# Nanobody design review: a Natronococcus DUF7344 protein

The target was a DUF7344 domain-containing protein from Natronococcus.

Target sequence: MSDRRRVALEILAEYTEPFGLDELAVAIANREAELKADGEERPSVEQVAVTLHHAHLPRLADAGVIEYEPESRRIDPGNFSAGSLRRN

Starting nanobody, numbered sequentially rather than by an antibody scheme: QVQLVETGGGLVQAGGSLRLSCAASGNIDSIVRMGWFRQAPGKQRELVAAITAGRRTKYADSVKGRFTISRDNTKGSVYLQMNSLKPEDTAVYYCAALYIDDYVEFETYWGRGTQVTVSS

This is the structural model for those sequences.
């Protein structure tokens, strides 16, 4: 798992209500900036948002982890991946 | 893998209190959210309360002000203090844990459930 994808999942897990992609992108950019050495360039929110929109969020939605509406850029984190039950 | 063990269910009179406990074992460092669901006969399973690693909480409207969720991240434990219990709180209560997996991203683990019965 890439470092950005792990960071995104950890941040996603802190949301309990629907929210927008831009808010997630800001949170990831801030978290990654905290992990960088002094003097290193911070990731842009726009660069993070592009990656989320085209790669990470569609993959998570295909896996049933979240719901993602690309036109509105709305993310629904659900409660506990509502369709995923692991009981015998 | 994660295993969940619930305790604390039982029979109680309306107006009474119970405390549910759930202990996670296994790879607990990757648990990012824990919570409680309940299912009454003939009804769909519903969220009761959830708590994140950062201790942000969410409650079903029907339990706000009466139930309190808390967690111990180091032990992988979650608790539900249930006060002012009503007959409509009667259900099987399930512990749930949201886990980050390298392959699946999020995976939810469930306990076997514990019966809570509130008599009028």
């Amino acid at each position: 798992m890439s470092d950005r994808r792990r960071v995104a999942l950890e941040i996603l897990a802190e949301y309990t209500e629907p929210f927008g992609l831009d808010e997630l992108a800001v949170a990831i950019a801030n978290r990654e900036a905290e992990l960088k050495a002094d003097g290193e360039e911070r990731p842009s929110v726009e660069q993070v948002a592009v990656t989320l929109h085209h790669a990470h969020l569609p993959r998570l939605a295909d896996a049933g982890v979240i719901e993602y509406e690309p036109e509105s850029r709305r993310i629904d984190p659900g409660n506990f991946s509502a369709g995923s039950l692991r009981r015998n | 893998q994660v295993q969940l063990v619930e305790t604390g269910g039982g029979l109680v009179q309306a107006g009474g209190s119970l405390r549910l406990s759930c202990a996670a074992s296994g790879n607990i460092d990757s648990i990012v959210r824990m919570g409680w669901f309940r299912q009454a006969p003939g009804k769909q399973r519903e969220l009761v309360a959830a708590i994140t690693a950062g201790r942000r909480t969410k409650y079903a409207d029907s339990v706000k002000g009466r139930f309190t969720i808390s967690r111990d991240n180091t032990k992988g434990s979650v608790y539900l203090q249930m006060n002012s219990l009503k007959p409509e709180d009667t259900a099987v209560y399930y512990c749930a844990a949201l886990y980050i997996d390298d392959y699946v991203e999020f995976e939810t683990y469930w306990g076997r459930g514990t019966q809570v019965t509130v008599s009028s």

Every structure and outcome here reflects a model's prediction, and none was measured in a lab.

## Round 1: R56N+F106Y

Incorporating R56N+F106Y was predicted to boost affinity, and the variant became the parent. In CDR2, R56 had only grazed target E14, whereas the shorter asparagine hydrogen-bonded to its side chain and backbone. In CDR3, tyrosine kept the phenylalanine's contact with target L9 and V65, lost L12, and added hydrogen bonds to the backbone of L9 and A13. Binder D102 gained a salt bridge to target R6, while binder E107 lost one to R86. Either mutation could have supplied the benefit.

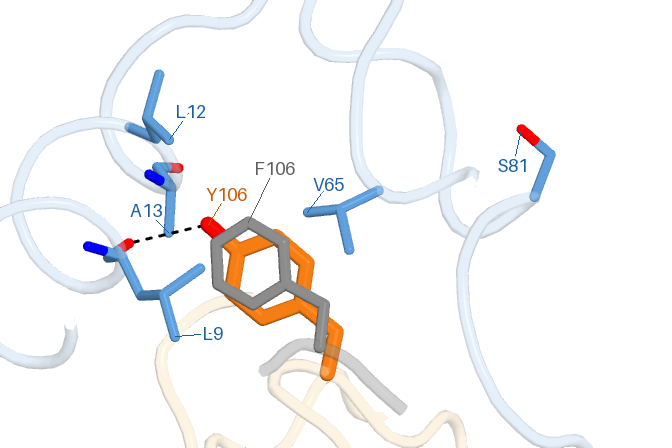
F106Y near target L9, L12, A13 and V65, with the old side chain gray, the new one orange and target residues blue. Here and below, any dashes link polar atoms that lie close in one sampled model; the text counts only contacts that most of the models share.

## Round 2: T57V+A96L

Between the parent and the T57V+A96L variant, neither was the better predicted binder, so the parent stayed. CDR2 position 57 gave up only a marginal contact with target T16. At the base of CDR3, leucine lost alanine's contact with target F80, so extra length bought no packing. New contacts from binder D101 and V104 around target R5 and R6 may have offset the losses.

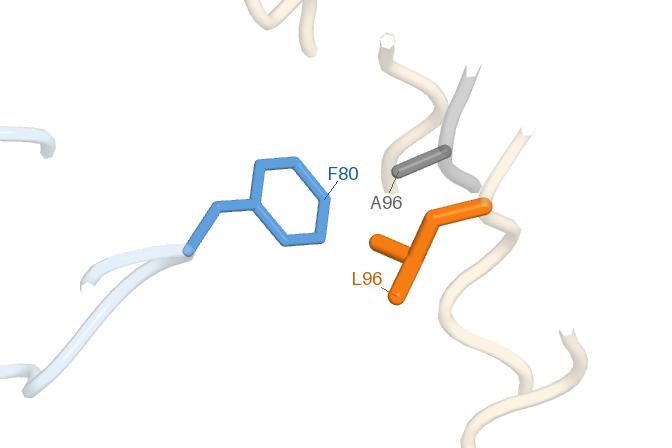
A96L beside target F80.

## Round 3: R33Q+T52Q+I100V+E107G

The binder with R33Q+T52Q+I100V+E107G was expected to bind far less avidly than the parent and was dropped. It could not be placed reliably on the target. In the parent, CDR1's R33 had hydrogen-bonded to the target backbone and touched F80, CDR2's T52 had hydrogen-bonded to E14, and CDR3's I100 had rested against R6, L9 and E10. Binder E107 was peripheral. Disturbing several anchors at once was probably too much.

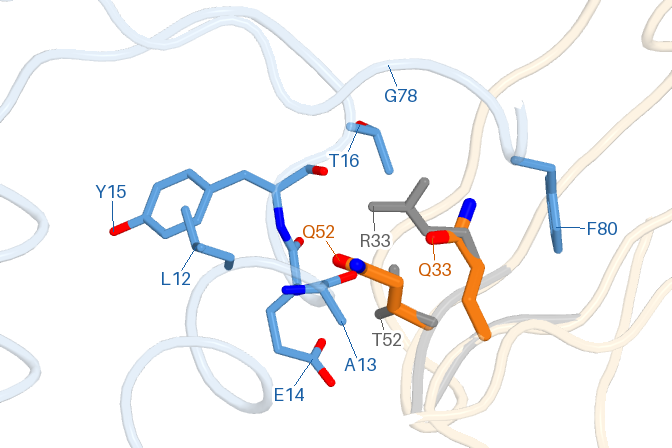
R33Q+T52Q overlaid on the parent's pose, near target A13, E14, Y15 and F80.

## Round 4: Y106L+T108V

The predicted effect of Y106L+T108V was weaker binding, and the parent was kept. Both CDR3 positions held their nonpolar contacts, leucine with target L9 and V65 and valine with F80. Each mutation removed a hydroxyl, however, and the hydrogen bonds to the backbone of target L9, A13 and F80 disappeared. Nonpolar contact alone seemed an incomplete substitute.

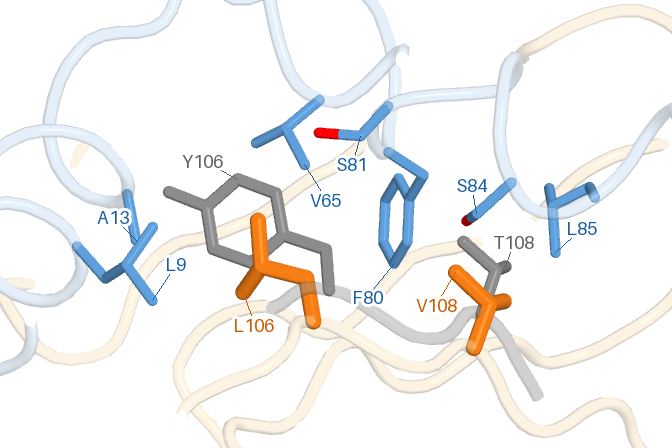
Y106L+T108V near target L9, A13, V65 and F80.

## Round 5: K58F+E107I+T108R+Y109P

Incorporating K58F+E107I+T108R+Y109P left predicted affinity about the same, and the parent stayed. CDR2's F58 lay against target T16 and N79, where lysine had formed hydrogen bonds. In CDR3, R108 likewise traded a bond to the target's F80 backbone for packing against F80 and L85. Binder I107 and P109 made no lasting contact, suggesting that their predecessors' contacts around target S84 and R87 had mattered little.

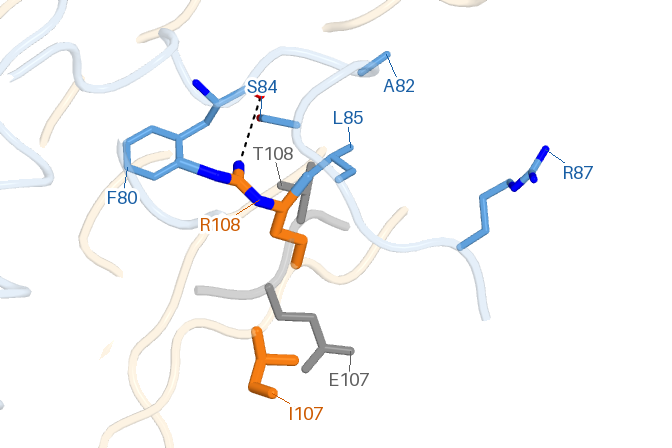
T108R+E107I near target F80, S84, L85 and R87.

## Round 6: R33K+L98G+Y103G+V104A

Of the parent and the R33K+L98G+Y103G+V104A variant, the better predicted binder was the variant, which was carried forward. CDR1's K33 still touched target F80 but lost arginine's bonds to the backbone of A13, Y15 and G78. In CDR3, G98 gave up most of leucine's contact with F80.

Binder positions 103 and 104 had made no consistent contact before. Now G103 brushed target R6, and A104 nestled against R5 and R6, hydrogen-bonding to R5 through its backbone. Binder D101's backbone also bonded to R6, although D102's salt bridge was lost. Smaller side chains may have let the loop settle against the target helix, but no mutation was tested alone.

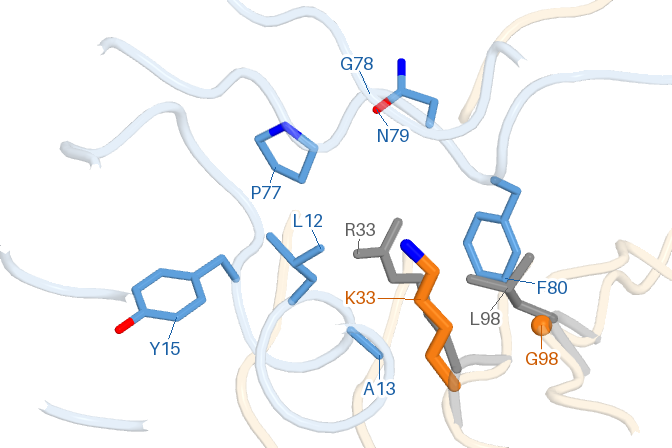
R33K+L98G near target A13, Y15, G78 and F80.

## Round 7: R55Y+D101Y

With R55Y+D101Y, the binder was predicted to hold the target less avidly than the parent, which was retained. CDR2 position 55 stayed at the fringe of target E14, and CDR3's Y101 kept the backbone bond to target R6. The contacts did not explain the decline, though each mutation removed a charge complementary to the neighboring target residue.

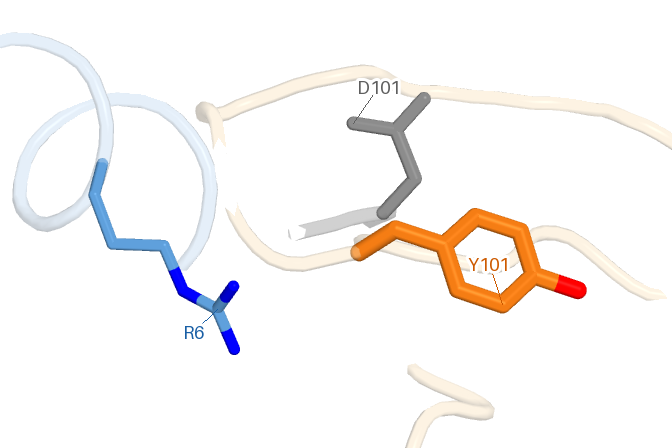
D101Y beside target R6.

## Round 8: G54D+Y106Q

G54D+Y106Q was expected to weaken binding and was set aside. CDR2's D54 kept the backbone bond to target E14 but brought a negative charge close to that glutamate, and binder N56 lost its bond to the E14 side chain. In CDR3, glutamine only skimmed target L9 and V65, where tyrosine had sat against V65. Charge repulsion and loss of the ring were both plausible causes.

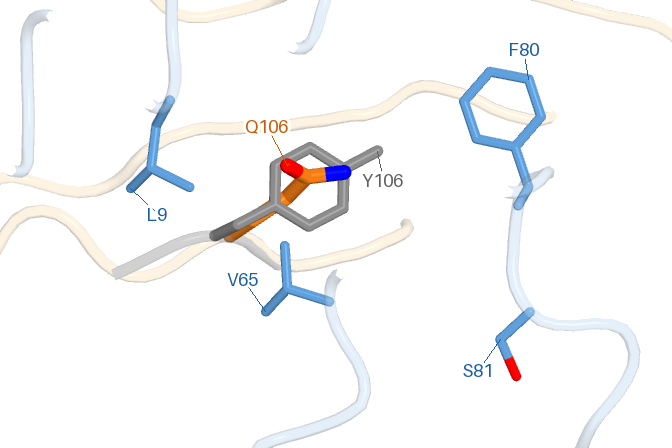
Y106Q near target L9, V65, F80 and S81.

## Round 9: A53N+A96V

Incorporating A53N+A96V raised predicted affinity, making this variant the new parent. CDR2's N53 lost alanine's backbone bond to target E14. CDR3's V96 kept contact with target F80, as leucine had failed to do in round 2, so a compact branched side chain may have fitted better. Elsewhere, binder D102 gained a backbone bond to target R6 and binder Y106 reached S81, while binder T108 stopped packing with F80. The mutations' separate contributions remained unknown.

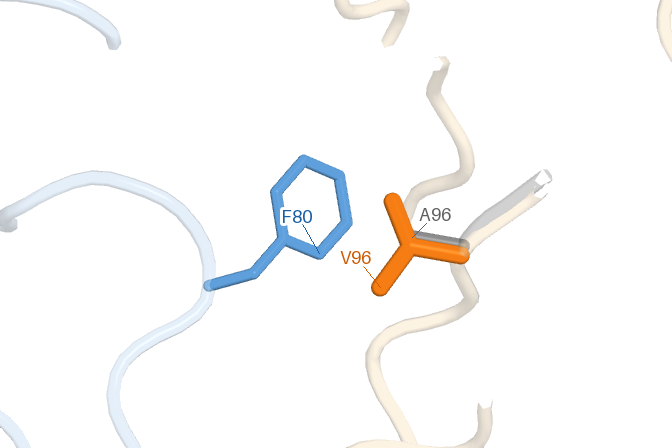
A96V beside target F80.

## Round 10: D101M+Y106R

Between the parent and the D101M+Y106R variant, the parent was by far the better predicted binder and was kept. In CDR3, methionine lost the backbone bond to target R6. Arginine left the tyrosine's site on target V65, S81 and A82 and bonded to the P77 backbone instead. Binder D102 and A104 also lost their bonds to target R6 and R5, suggesting that much of the loop had loosened.

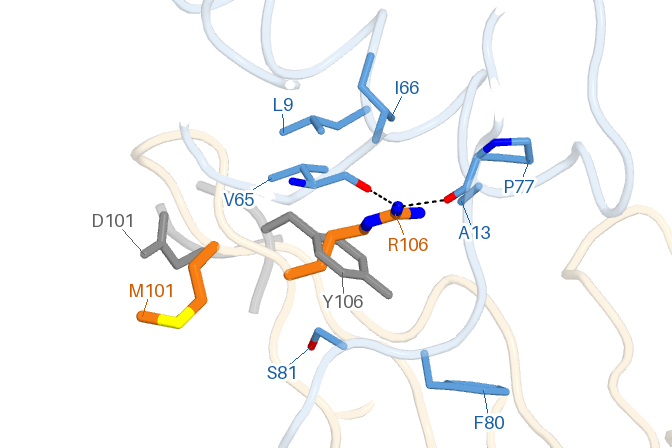
Y106R+D101M, with target V65, P77, F80 and S81.

## Round 11: D102N+G103Y

The binder with D102N+G103Y was expected to bind about as avidly as the parent, which stayed. At the CDR3 tip, N102 lost the backbone bond to target R6, while Y103 gained one to R5, an apparently even trade. Since the original tyrosine returned at no net cost, G103 seemed unlikely to have been essential in round 6.

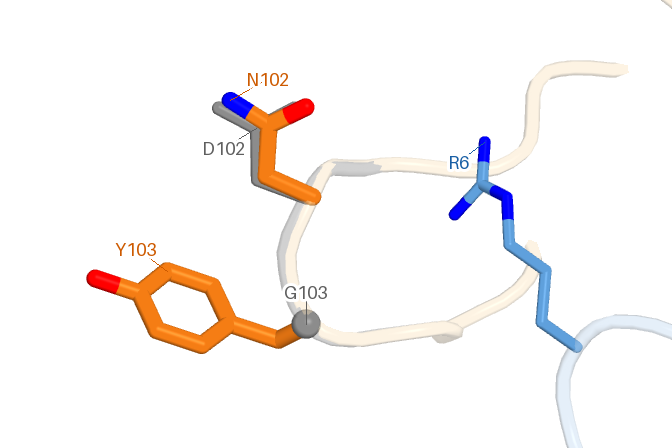
G103Y+D102N beside target R6.

## Round 12: N53R+T57D+G98E+E105W

The computed effect of N53R+T57D+G98E+E105W was much weaker binding, so the variant was dropped. CDR2 positions 53 and 57 remained marginal. In CDR3, E98 reached target F80 and the S81 backbone, and W105 exchanged a salt bridge with target R5 for contact with R5, L60, A63 and V65. The lost salt bridge, or a carboxylate placed against the F80 ring, may have outweighed the added packing.

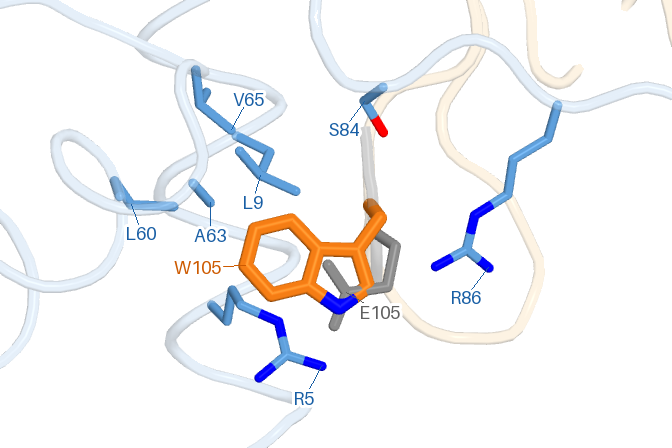
E105W near target R5, L60, A63 and V65.

## Round 13: N56Y+I100W

Incorporating N56Y+I100W sharply reduced predicted affinity, and the parent was retained. No dependable binding pose emerged. CDR2's N56 had hydrogen-bonded to target E14, and CDR3's I100 had fitted against L9 and E10. Large rings may have crowded either site on the helix.

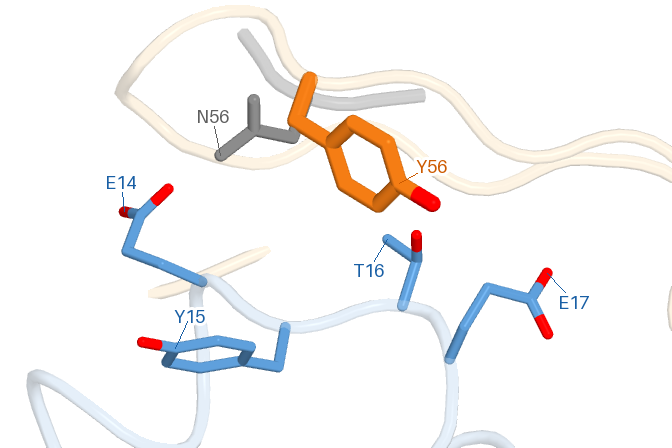
N56Y overlaid on the parent's pose, near target E14, Y15, T16 and E17.

## Round 14: V96A+Y106L

Of the parent and the V96A+Y106L variant, the parent was much the stronger predicted binder and remained in place. In CDR3, alanine still touched target F80, while leucine engaged S81 but lost tyrosine's contacts with V65 and A82. Framework L47 lost contact with F80, and binder T108's backbone partner shifted from F80 to S81. As in round 4, leucine appeared a poor replacement for tyrosine, though reverting position 96 may also have contributed.

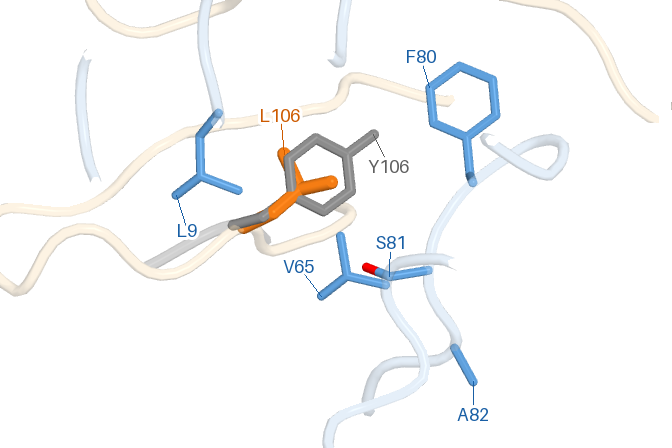
Y106L near target V65, F80, S81 and A82.

## Round 15: N53S+N56P+I100W+D101E

The binder with N53S+N56P+I100W+D101E was predicted to bind far less avidly than the parent and was discarded. Its placement was too uncertain to show contacts. In CDR2, position 53 had been marginal, but proline removed the amide that had bonded to target E14. CDR3 again carried tryptophan where isoleucine had met target L9 and E10, beside a lengthened acid at 101. Positions 56 and 100 had also changed together in round 13, so their effects could not be separated.

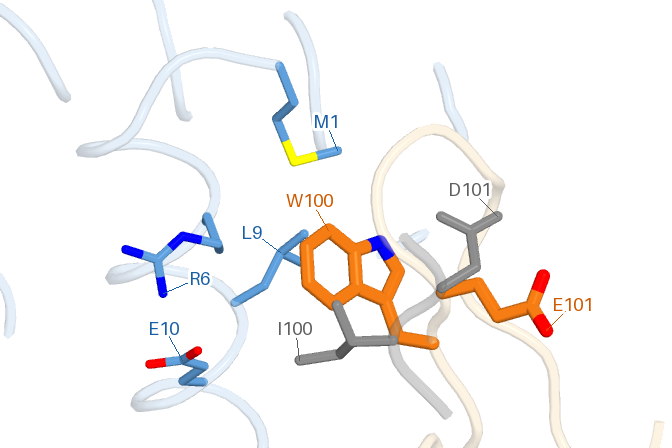
I100W+D101E near target R6, L9 and E10.

## Round 16: A50F+N56H+G98S+D102T

A50F+N56H+G98S+D102T was predicted to make binding much weaker, and the parent was kept. In CDR2, H56 preserved the bonds to target E14, while F50 spread from target F80 onto T16 and N79. In CDR3, S98 touched F80 and T102 lost the backbone bond to target R6. Framework F37 and L47 lost contact with target N79 and F80, respectively, and binder T108 lost its bond to F80. Added bulk may have displaced this target loop.

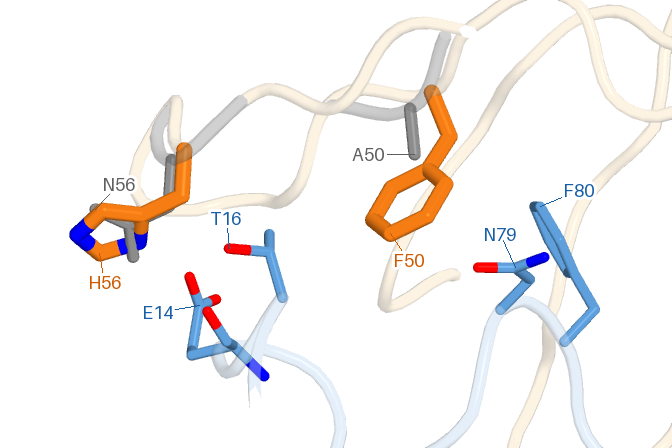
A50F+N56H near target E14, T16, N79 and F80.

## Final design

The best design came from round 9 and carried R33K+A53N+R56N+A96V+L98G+Y103G+V104A+F106Y. It was predicted to bind far better than the starting nanobody, with moderate confidence in the modelled interface.

Final sequence: QVQLVETGGGLVQAGGSLRLSCAASGNIDSIVKMGWFRQAPGKQRELVAAITNGRNTKYADSVKGRFTISRDNTKGSVYLQMNSLKPEDTAVYYCVAGYIDDGAEYETYWGRGTQVTVSS

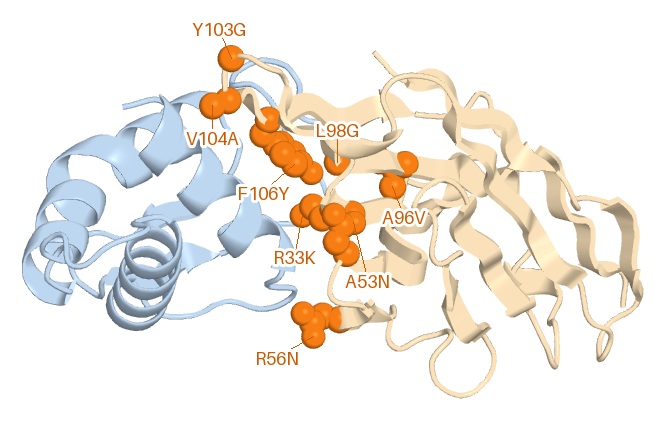
The final complex, with the target pale blue, the binder pale orange and side chains that differ from the start as orange spheres.

## What the predictions favored

Mutations always came in groups, so these preferences were inferred.

Around target N79 and F80, the predictions favored a largely nonpolar cradle of binder F37, L47, A50 and V96, together with K33. Binder K58 and T108 added hydrogen bonds but appeared replaceable. Variants that enlarged positions 50 or 98 fared poorly despite added contact.

At target E14, they favored small, uncharged CDR2 residues able to donate hydrogen bonds: T52, G54 through its backbone, and N56. An acid at 54 and a ring or proline at 56 appeared only in designs with weaker predicted binding.

Along target R5, R6, L9 and E10, they favored binder I100 for packing, a compact A104, backbone bonds from the CDR3 tip, and acids at 101 and 105 near the arginines. Every variant that replaced I100 lost a reliable pose.

Beside target V65, S81 and A82, they favored tyrosine at binder position 106, with leucine, glutamine and arginine best avoided. Overall, the predictions favored a close fit and well-placed hydrogen bonds over added bulk.